# Substitutions in a nanobody designed against a RelE/ParE family toxin

The target is a type II toxin-antitoxin system RelE/ParE family toxin from Spirosomataceae.

Target sequence: MGGRKIIVRQSVADSIAGIAWFIESKGLVKTAEKFSDSVYDFLEKLGQPLREYNVCRDPDRALLGYKCVVFKKKYTIVFIESTDELLICEFIPSKLIYW

Starting nanobody, numbered sequentially rather than by an antibody scheme: QVKLEESGGGLVQAGGSLRLSCAASGSTDGLFAIGWFRQAPGKEREFVADILLGDGTEYYADSVKGRFTIYRDNYKNTVYLQMNSLKPEDTAVYYCNAVDIDERKSYWGQGTQVTVSS

Modelled complex:
Amino acid sequence: MGGRKIIVRQSVADSIAGIAWFIESKGLVKTAEKFSDSVYDFLEKLGQPLREYNVCRDPDRALLGYKCVVFKKKYTIVFIESTDELLICEFIPSKLIYW
Amino acid sequence: QVKLEESGGGLVQAGGSLRLSCAASGSTDGLFAIGWFRQAPGKEREFVADILLGDGTEYYADSVKGRFTIYRDNYKNTVYLQMNSLKPEDTAVYYCNAVDIDERKSYWGQGTQVTVSS
């Protein structure tokens, strides 16, 4: 039983990079690298076998069947599941989603 | 807004120890990391150490590894820098810094002087 491939939208990659650059710009070079690595490590683990995910609580995303998981209690990762893939669609602050 | 209040600086002989404190108040829920920078007269401000509030990961400048320890109180918004085996070259104004990655803001304390005499 194999895992599923993780596909990251360019907009998500750009968002992660932007946050990492902000941290680095404050002189926190290793912390910036840790942030970026931690996000991508978390994303890769989403594809592990037998993982089940909740539909987002946000009504618009829930209606469309999007799945949501929380990263480090601060960011929500929004993705679409298919048989062989997870498409990572958004990486945004959780406070912007949960109403 | 986040307010940072440093304390614990002072004058100490080489080989001695000091503990700096940084108390964070205000809208602290968004803080990602808290740490310390220092600036000696005529030099650029340099990174000393930080701690990531999510998982407690600590990073140190090479010049302080093994001598300084950063940690936080589990129940308070206070971060400490334990400085041991102090050297004259550790003399600087030490600044607490906090980073909020949601708001893309950083905050600075007013600084506390550390002076290490020979």
């Amino acid at each position: 039983m194999g895992g599923r491939k993780i596909i990251v939208r360019q907009s998500v990659a750009d968002s992660i990079a932007g946050i990492a650059w902000f941290i680095e710009s404050k002189g926190l070079v290793k912390t910036a690298e840790k942030f970026s690595d931690s996000v991508y490590d978390f994303l890769e683990k989403l594809g592990q076998p037998l993982r089940e995910y909740n539909v987002c609580r946000d009504p618009d995303r829930a209606l469309l069947g999007y799945k949501c998981v929380v990263f480090k209690k601060k960011y929500t990762i929004v993705f679409i599941e298919s048989t062989d893939e997870l498409l990572i669609c958004e990486f945004i602050p959780s406070k912007l989603i949960y109403w | 807004q986040v307010k940072l209040e440093e304390s614990g600086g002072g004058l100490v002989q080489a080989g001695g120890s000091l503990r700096l404190s940084c108390a964070a108040s205000g809208s602290t829920d968004g803080l990602f990391a808290i740490g310390w920078f220092r600036q000696a007269p005529g030099k650029e401000r340099e990174f000393v150490a930080d701690i990531l509030l999510g998982d407690g990961t600590e990073y140190y400048a090479d010049s302080v590894k093994g001598r300084f320890t950063i940690y936080r109180d589990n129940y308070k918004n206070t971060v400490y820098l334990q400085m041991n085996s102090l050297k004259p070259e550790d003399t600087a104004v030490y600044y607490c810094n906090a980073v909020d990655i949601d708001e893309r803001k950083s905050y600075w304390g007013q600084g506390t002087q550390v002076t290490v005499s020979s």

All structures and binding outcomes here come from computed predictions, not measurements.

## Tyr59 to Trp and Lys105 to Ile

Changing Tyr59 to Trp and Lys105 to Ile seems to hurt predicted binding relative to the starting design, our initial reference. Tyr59, in the binder's CDR2, lies along the target's helical Lys30, Thr31 and Lys34. Trp reaches only Lys30, so the larger ring may fit this surface poorly. In CDR3, either side chain at 105 only grazes the target's Phe22.

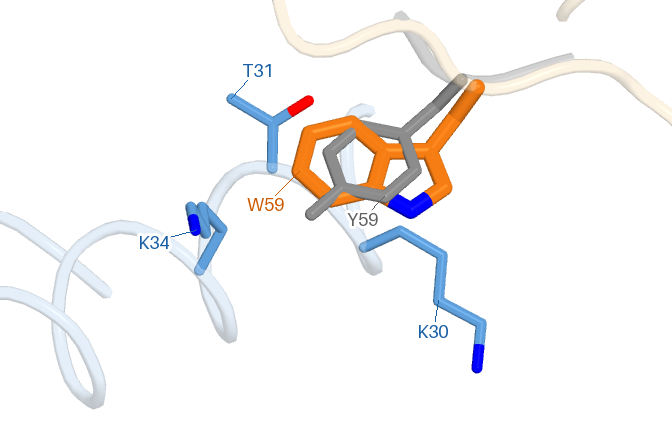
Tyr59 to Trp beside target Lys30, Thr31 and Lys34, with the old side chain gray, the new one orange and target residues blue. Throughout, dashed lines are the polar contacts of just the one model drawn; a bond that most other predictions lack is treated as absent in the text.

## Asp50 to Ile and Asn97 to Phe

For Asp50 to Ile with Asn97 to Phe, the computed verdict is a large loss. In the reference, CDR2's Asp50 rests against the target's Leu28 and hydrogen-bonds to its Thr31, while CDR3's Asn97 just brushes Leu28. Ile cannot make that bond and Phe adds bulk nearby, but the mutant cannot be placed reliably, so either explanation is tentative.

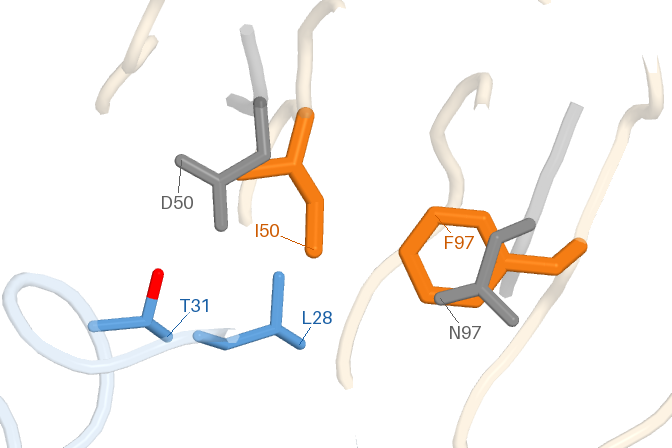
Asp50 to Ile and Asn97 to Phe, with target Leu28 and Thr31.

## Ile101 to Leu and Lys105 to Tyr

The binder bearing Ile101 to Leu and Lys105 to Tyr is predicted to hold the target about as well as the reference, which stays. CDR3's Ile101 sits in a hydrophobic patch formed by the target's Ile19, Phe22, Ile23, Phe35 and Tyr75. Leu keeps all but Tyr75, and Tyr105 remains peripheral. The binder also loses Asp102's hydrogen bond to target Tyr75 and Glu103's salt bridge to target Lys95, at no evident net cost.

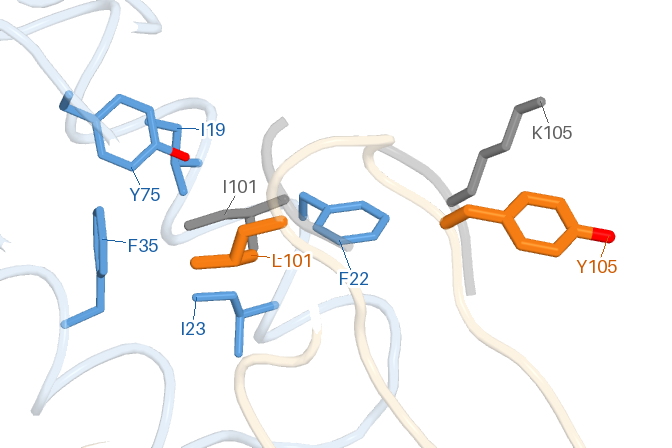
Ile101 to Leu and Lys105 to Tyr, with target Ile19, Phe22, Ile23, Phe35 and Tyr75.

## Phe32 to Trp and Lys105 to Met

Put simply, Phe32 to Trp with Lys105 to Met loosens the modelled grip. CDR1's Phe32 nestles against the target's Ile23, Thr31 and Phe35. Trp keeps Phe35 but trades the others for Lys72 and Lys74, perhaps because it is too large for the original spot. Met105 hardly reaches the target, and new CDR2 contacts with target Lys34 apparently fail to compensate.

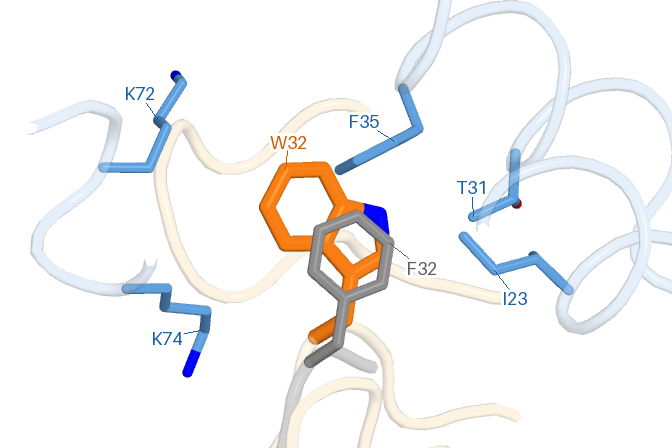
Phe32 to Trp, with target Ile23, Thr31, Phe35, Lys72 and Lys74.

## Asp55 to Thr and Asp102 to Leu

With Asp55 to Thr and Asp102 to Leu, the binder is expected to bind far less readily. In the reference, CDR2's Asp55 forms a salt bridge with the target's Lys72, and CDR3's Asp102 forms one with its Lys74. Removing both negative charges beside this lysine-rich surface is a plausible cause, though the mutant has no dependable modelled position to inspect.

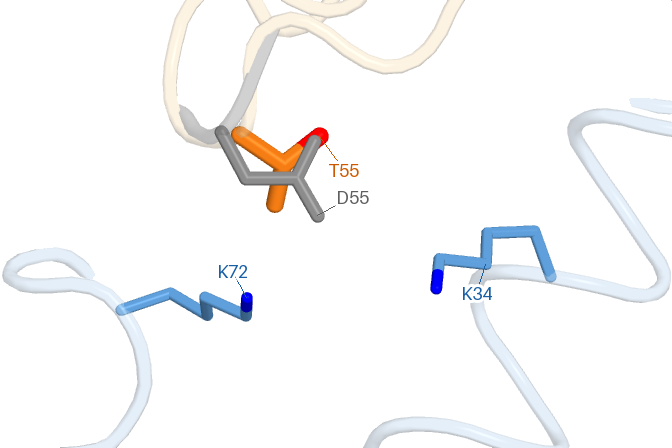
Asp55 to Thr, overlaid on the reference's pose, with target Lys34 and Lys72.

## Asn97 to Ile and Arg104 to Met

The mutant with Asn97 to Ile and Arg104 to Met is predicted to bind better and becomes the reference. At 104, in CDR3, both side chains lie against the target's Ile19 and Phe22. Met offers this greasy surface a flexible chain without Arg's charge, which may suit it better. Ile97 only skims target Lys26, and the binder's Leu52 gains contact with target Lys34. Neither substitution can be credited alone.

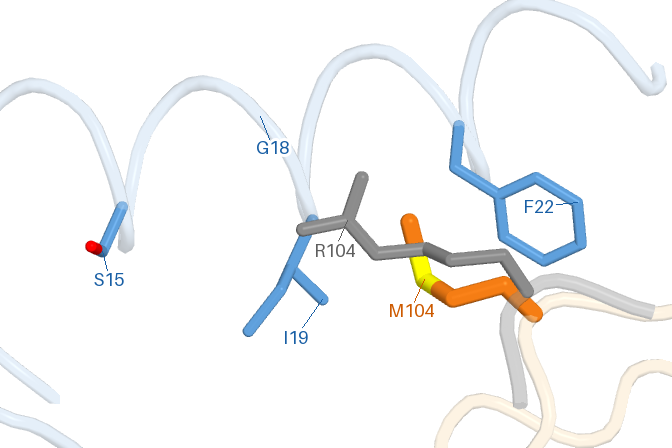
Arg104 to Met, with target Ser15, Gly18, Ile19 and Phe22.

## Tyr59 to Phe and Ser106 to Ile

Changing Tyr59 to Phe and Ser106 to Ile appears to weaken predicted binding. Phe59 keeps Tyr's contacts, and CDR3's Ile106 adds the target's Phe22 to the Lys26 contact Ser already made. However, the binder's Val99 loses those same target residues, and its Asp50 slips off target Leu28. Ile106 may be displacing a neighbor, although the missing Tyr hydroxyl could also matter.

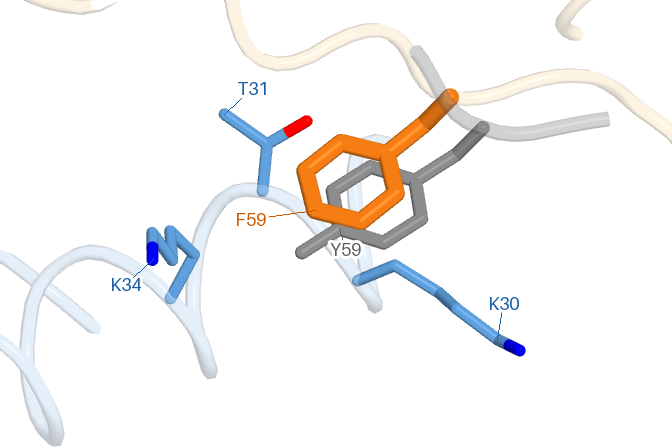
Tyr59 to Phe, with target Lys30, Thr31 and Lys34.

## Ile101 to Leu and Lys105 to Ala

Ile101 to Leu with Lys105 to Ala comes out as a computed gain, and both are carried forward. Leu101 gives up the target's Tyr75 and recovers its Phe22, which Ile101 no longer contacts in the reference. Ala105 is as peripheral as Lys, but sheds a positive charge near a lysine-rich target. Leu101 was neutral earlier alongside Tyr105, so the benefit may depend on its partner or on the intervening substitutions.

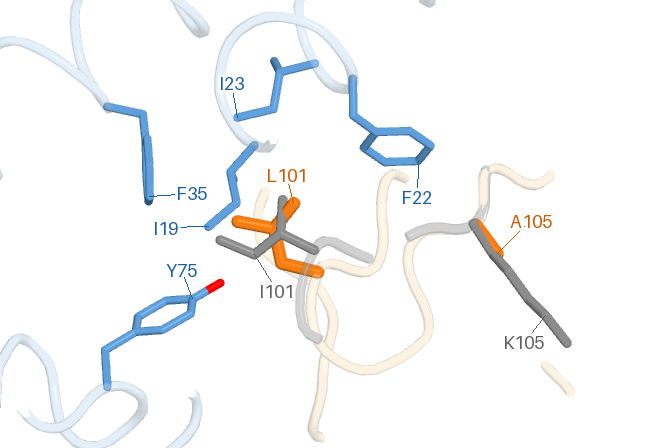
Ile101 to Leu and Lys105 to Ala, with target Ile19, Phe22, Ile23, Phe35 and Tyr75.

## Asp100 to Glu and Asp102 to Tyr

The binder bearing Asp100 to Glu and Asp102 to Tyr is modelled as sticking less well than the reference. CDR3 position 100 stays at the fringe of the target's Phe22. Tyr102 exchanges the salt bridge to target Lys74 for packing against Lys74, Pro93 and Lys95, while the binder's Val99 loses target Lys26. The ring's wider contact may not repay what is given up.

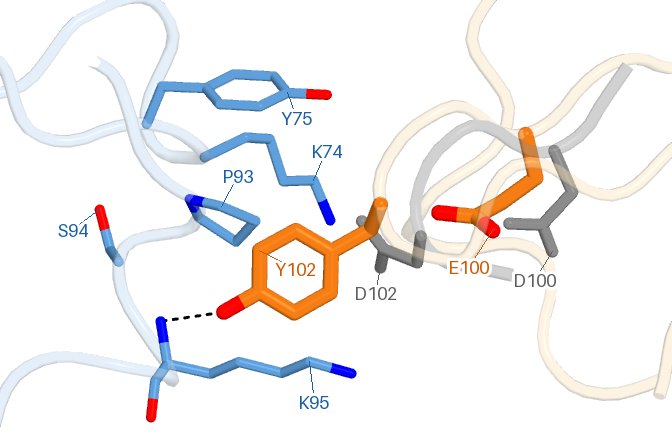
Asp102 to Tyr and Asp100 to Glu, with target Lys74, Tyr75, Pro93, Ser94 and Lys95.

## Gly30 to Tyr and Leu101 to Ile

In short, Gly30 to Tyr with Leu101 to Ile lowers the predicted affinity. In CDR1, Tyr30 leans on the target's Lys74 and makes a backbone hydrogen bond to it, where Gly was only close by. But the binder's Asp29 and Asp102 both lose their bonds to that lysine. Ile101 also trades target Phe22 back for Tyr75. Either rearrangement could account for the loss.

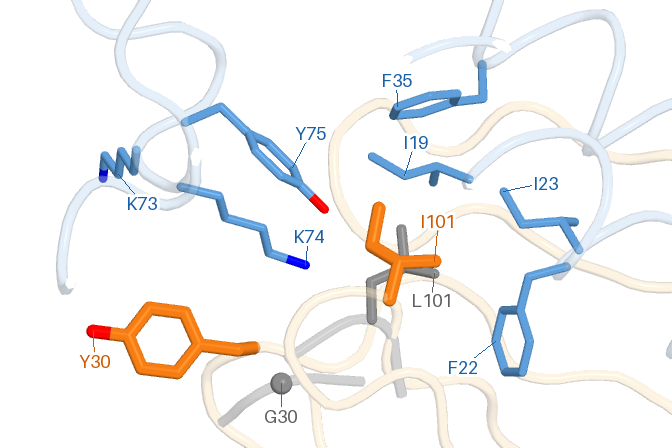
Leu101 to Ile and Gly30 to Tyr, with target Ile19, Phe22, Ile23, Phe35, Lys74 and Tyr75.

## Asp102 to Glu and Met104 to Phe

Given Asp102 to Glu and Met104 to Phe, the binder is expected to engage less readily. Glu102 preserves the salt bridge to the target's Lys74, and Phe104 still covers its Ile19 and Phe22. The contacts do not explain the decline, though a longer acid or a stiffer ring may fit less comfortably.

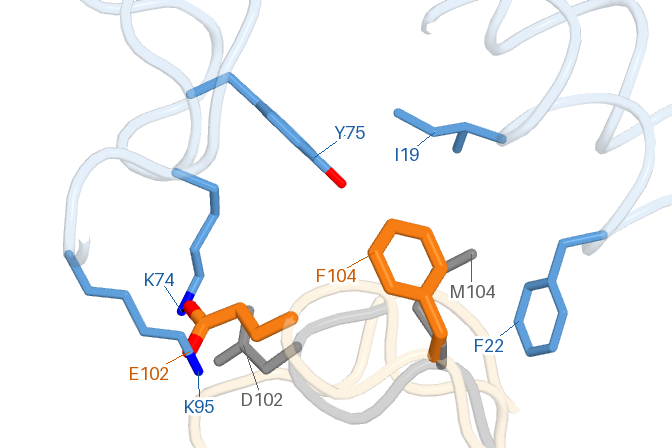
Met104 to Phe and Asp102 to Glu, with target Ile19, Phe22, Lys74, Tyr75 and Lys95.

## Ile97 to Val and Ser106 to Asn

The mutant with Ile97 to Val and Ser106 to Asn is predicted to bind far worse. In the reference, Ser106 sits against the target's Lys26 and Ile97 just reaches it. No trustworthy complex emerges for the mutant, leaving the cause open. With the earlier Ile106 result, it hints that this position prefers a small side chain.

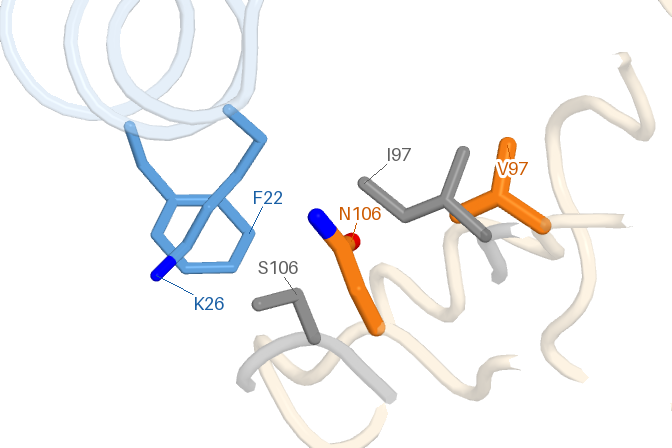
Ser106 to Asn and Ile97 to Val, with target Phe22 and Lys26.

## Phe32 to Met and Leu52 to Val

Changing Phe32 to Met and Leu52 to Val seems to do little to predicted binding, and neither is kept. Met32 retains the target's Ile23 and Thr31 but misses Phe35. In CDR2, Val52 meets target Thr31 and Lys34 just as Leu does. The binder's Asp55 and Thr57 pick up Lys34, possibly offsetting the lost aromatic contact.

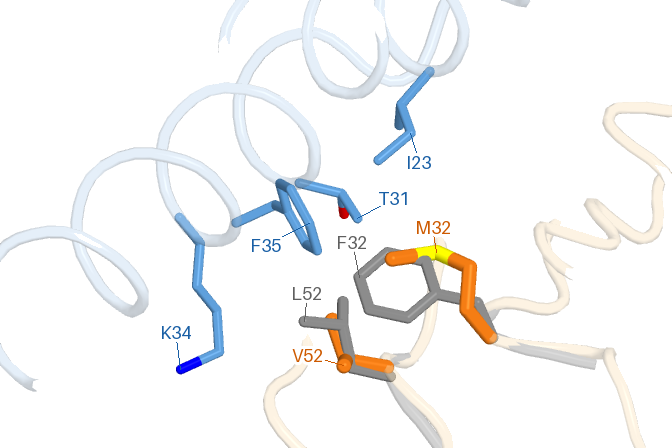
Phe32 to Met and Leu52 to Val, with target Ile23, Thr31, Lys34 and Phe35.

## Gly54 to Asp and Asp102 to Pro

For Gly54 to Asp with Asp102 to Pro, the computed verdict is a gain, making this mutant the reference. CDR2's Gly54 has no lasting contact, whereas Asp forms a salt bridge with the target's Lys72, and neighboring Asp55 now pairs with target Lys34. Pro102 surrenders the salt bridge to target Lys74 but settles against Tyr75 and Pro93 on the target's strands.

Lys74 now makes backbone hydrogen bonds with the binder's Gly30 and Leu101, although Leu101 loses target Ile23. Proline may steady CDR3 while Asp54 improves the charge match, but their shares cannot be separated.

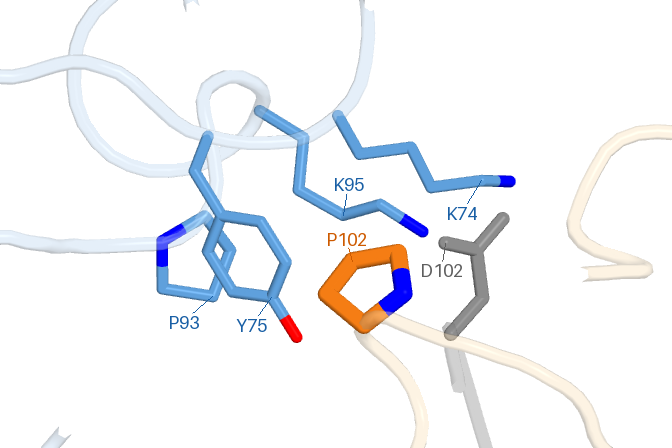
Asp102 to Pro, with target Lys74, Tyr75, Pro93 and Lys95.

## Asp50 to Ser and Tyr59 to Arg

The binder bearing Asp50 to Ser and Tyr59 to Arg is predicted to hold on far more weakly than the reference. The shorter Ser50 loses the hydrogen bond to the target's Thr31 and scarcely reaches Leu28. Arg59 keeps only target Lys30. Besides thinning the contact, the pair removes a negative charge and adds a positive one near target lysines, which is probably unfavorable.

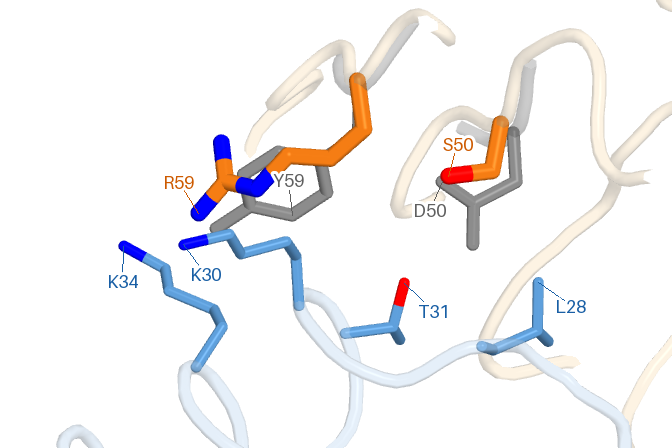
Tyr59 to Arg and Asp50 to Ser, with target Leu28, Lys30, Thr31 and Lys34.

## Leu31 to Ile and Phe32 to Ser

Put simply, Leu31 to Ile with Phe32 to Ser leaves modelled binding about unchanged, so the reference stays. CDR1 position 31 only brushes the target's Lys74 either way. Ser32 abandons target Ile23, Thr31 and Phe35, but the binder's Leu101 regains Ile23 and moves its backbone hydrogen bond from Lys74 to Tyr75. CDR3 may be compensating, and the ring at 32 seems less essential than its contacts suggest.

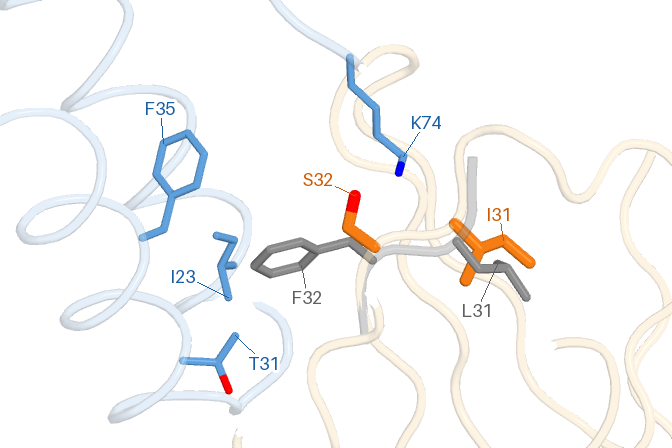
Phe32 to Ser and Leu31 to Ile, with target Ile23, Thr31, Phe35 and Lys74.

## Gly30 to Ala and Tyr59 to Gly

With Gly30 to Ala and Tyr59 to Gly, the binder is expected to bind less readily. Gly59 has no side chain to cover the target's Lys30, Thr31 and Lys34, and the binder's Leu52 also loses Thr31. Both Ala30 and Leu101 lack the reference's backbone hydrogen bonds to target Lys74. Two regions lose contact together, so either could be responsible.

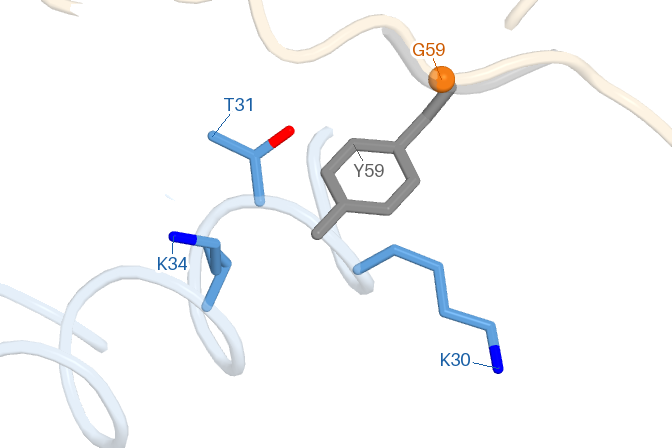
Tyr59 to Gly, with target Lys30, Thr31 and Lys34.

## Asp50 to Gln and Tyr59 to Phe

The mutant with Asp50 to Gln and Tyr59 to Phe is predicted to bind far worse. Gln50 still touches the target's Leu28 and hydrogen-bonds to its Thr31, and Phe59 keeps Tyr's partners, so the contacts offer no explanation. Every replacement of Asp50 accompanies a large loss, suggesting that its charge or exact size matters beyond the hydrogen bond.

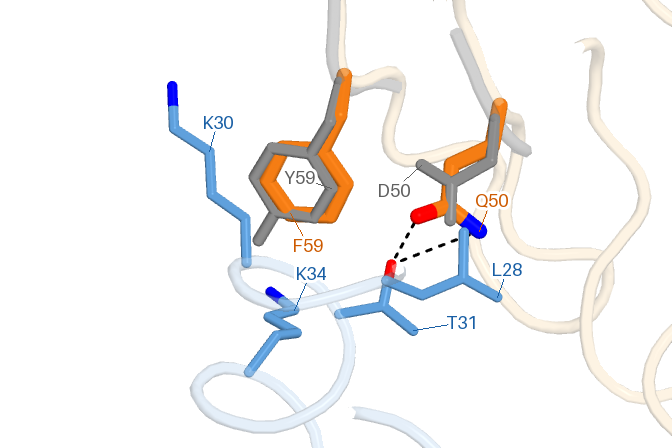
Tyr59 to Phe and Asp50 to Gln, with target Leu28, Lys30, Thr31 and Lys34.

## Asp55 to Asn and Leu101 to Phe

Changing Asp55 to Asn and Leu101 to Phe seems to hurt predicted binding badly. Neutral Asn55 cannot keep the salt bridge to the target's Lys34. Phe101 contacts target Phe35 and Tyr75 but leaves Ile19 and Phe22, perhaps too bulky to sit as Leu does. The backbone hydrogen bonds from binder positions 30 and 101 to target Lys74 disappear too.

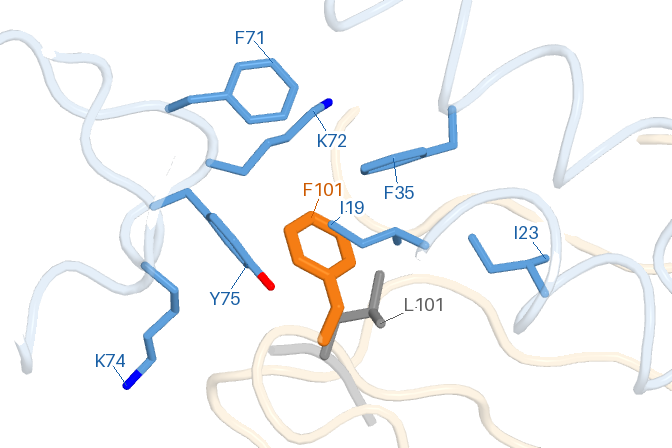
Leu101 to Phe, with target Ile19, Ile23, Phe35, Lys74 and Tyr75.

## The final design and what the target favors

The best design carries Gly54 to Asp, Asn97 to Ile, Ile101 to Leu, Asp102 to Pro, Arg104 to Met and Lys105 to Ala. It is predicted to bind far better than the start, with a confidently modelled interface.

Final sequence: QVKLEESGGGLVQAGGSLRLSCAASGSTDGLFAIGWFRQAPGKEREFVADILLDDGTEYYADSVKGRFTIYRDNYKNTVYLQMNSLKPEDTAVYYCIAVDLPEMASYWGQGTQVTVSS

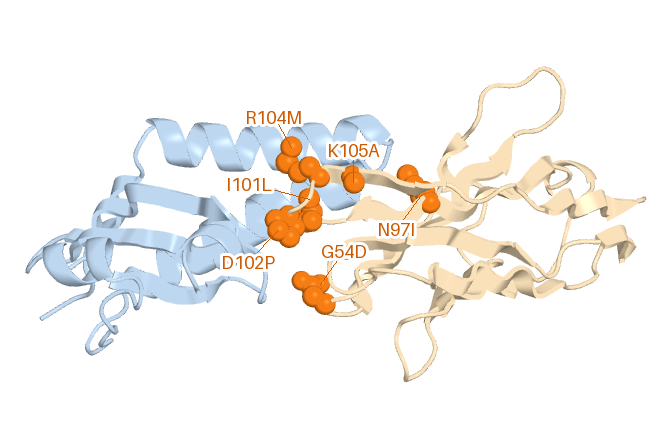
The final complex, with the target pale blue, the binder pale orange and side chains that differ from the start as orange spheres.

Because substitutions came in pairs, preferences at single positions are inferences. Against the target's hydrophobic Ile19, Phe22 and Phe35, the predictions favor nonaromatic, hydrophobic side chains: binder Leu101 and Met104. Beside them, Pro102 suits target Tyr75 and Pro93, with backbone hydrogen bonds holding Lys74.

Around the target's lysines, the predictions favor acids, with binder Asp54 facing Lys72, Asp55 facing Lys34 and Glu103 facing Lys95. They also favor keeping binder Asp50 at target Leu28 and Thr31, and Tyr59 along the adjoining helix. The binder's framework Phe37 and Phe47 contact Leu28 as well but are untested. Binder position 32 tolerates smaller residues, while small Ser106 appears to suit target Lys26.

The predictions argue against replacing the binder's Asp50, Asp55 or Tyr59, enlarging Gly30 or Ser106, and putting Trp at 32 or aromatic rings at 101, 102 or 104.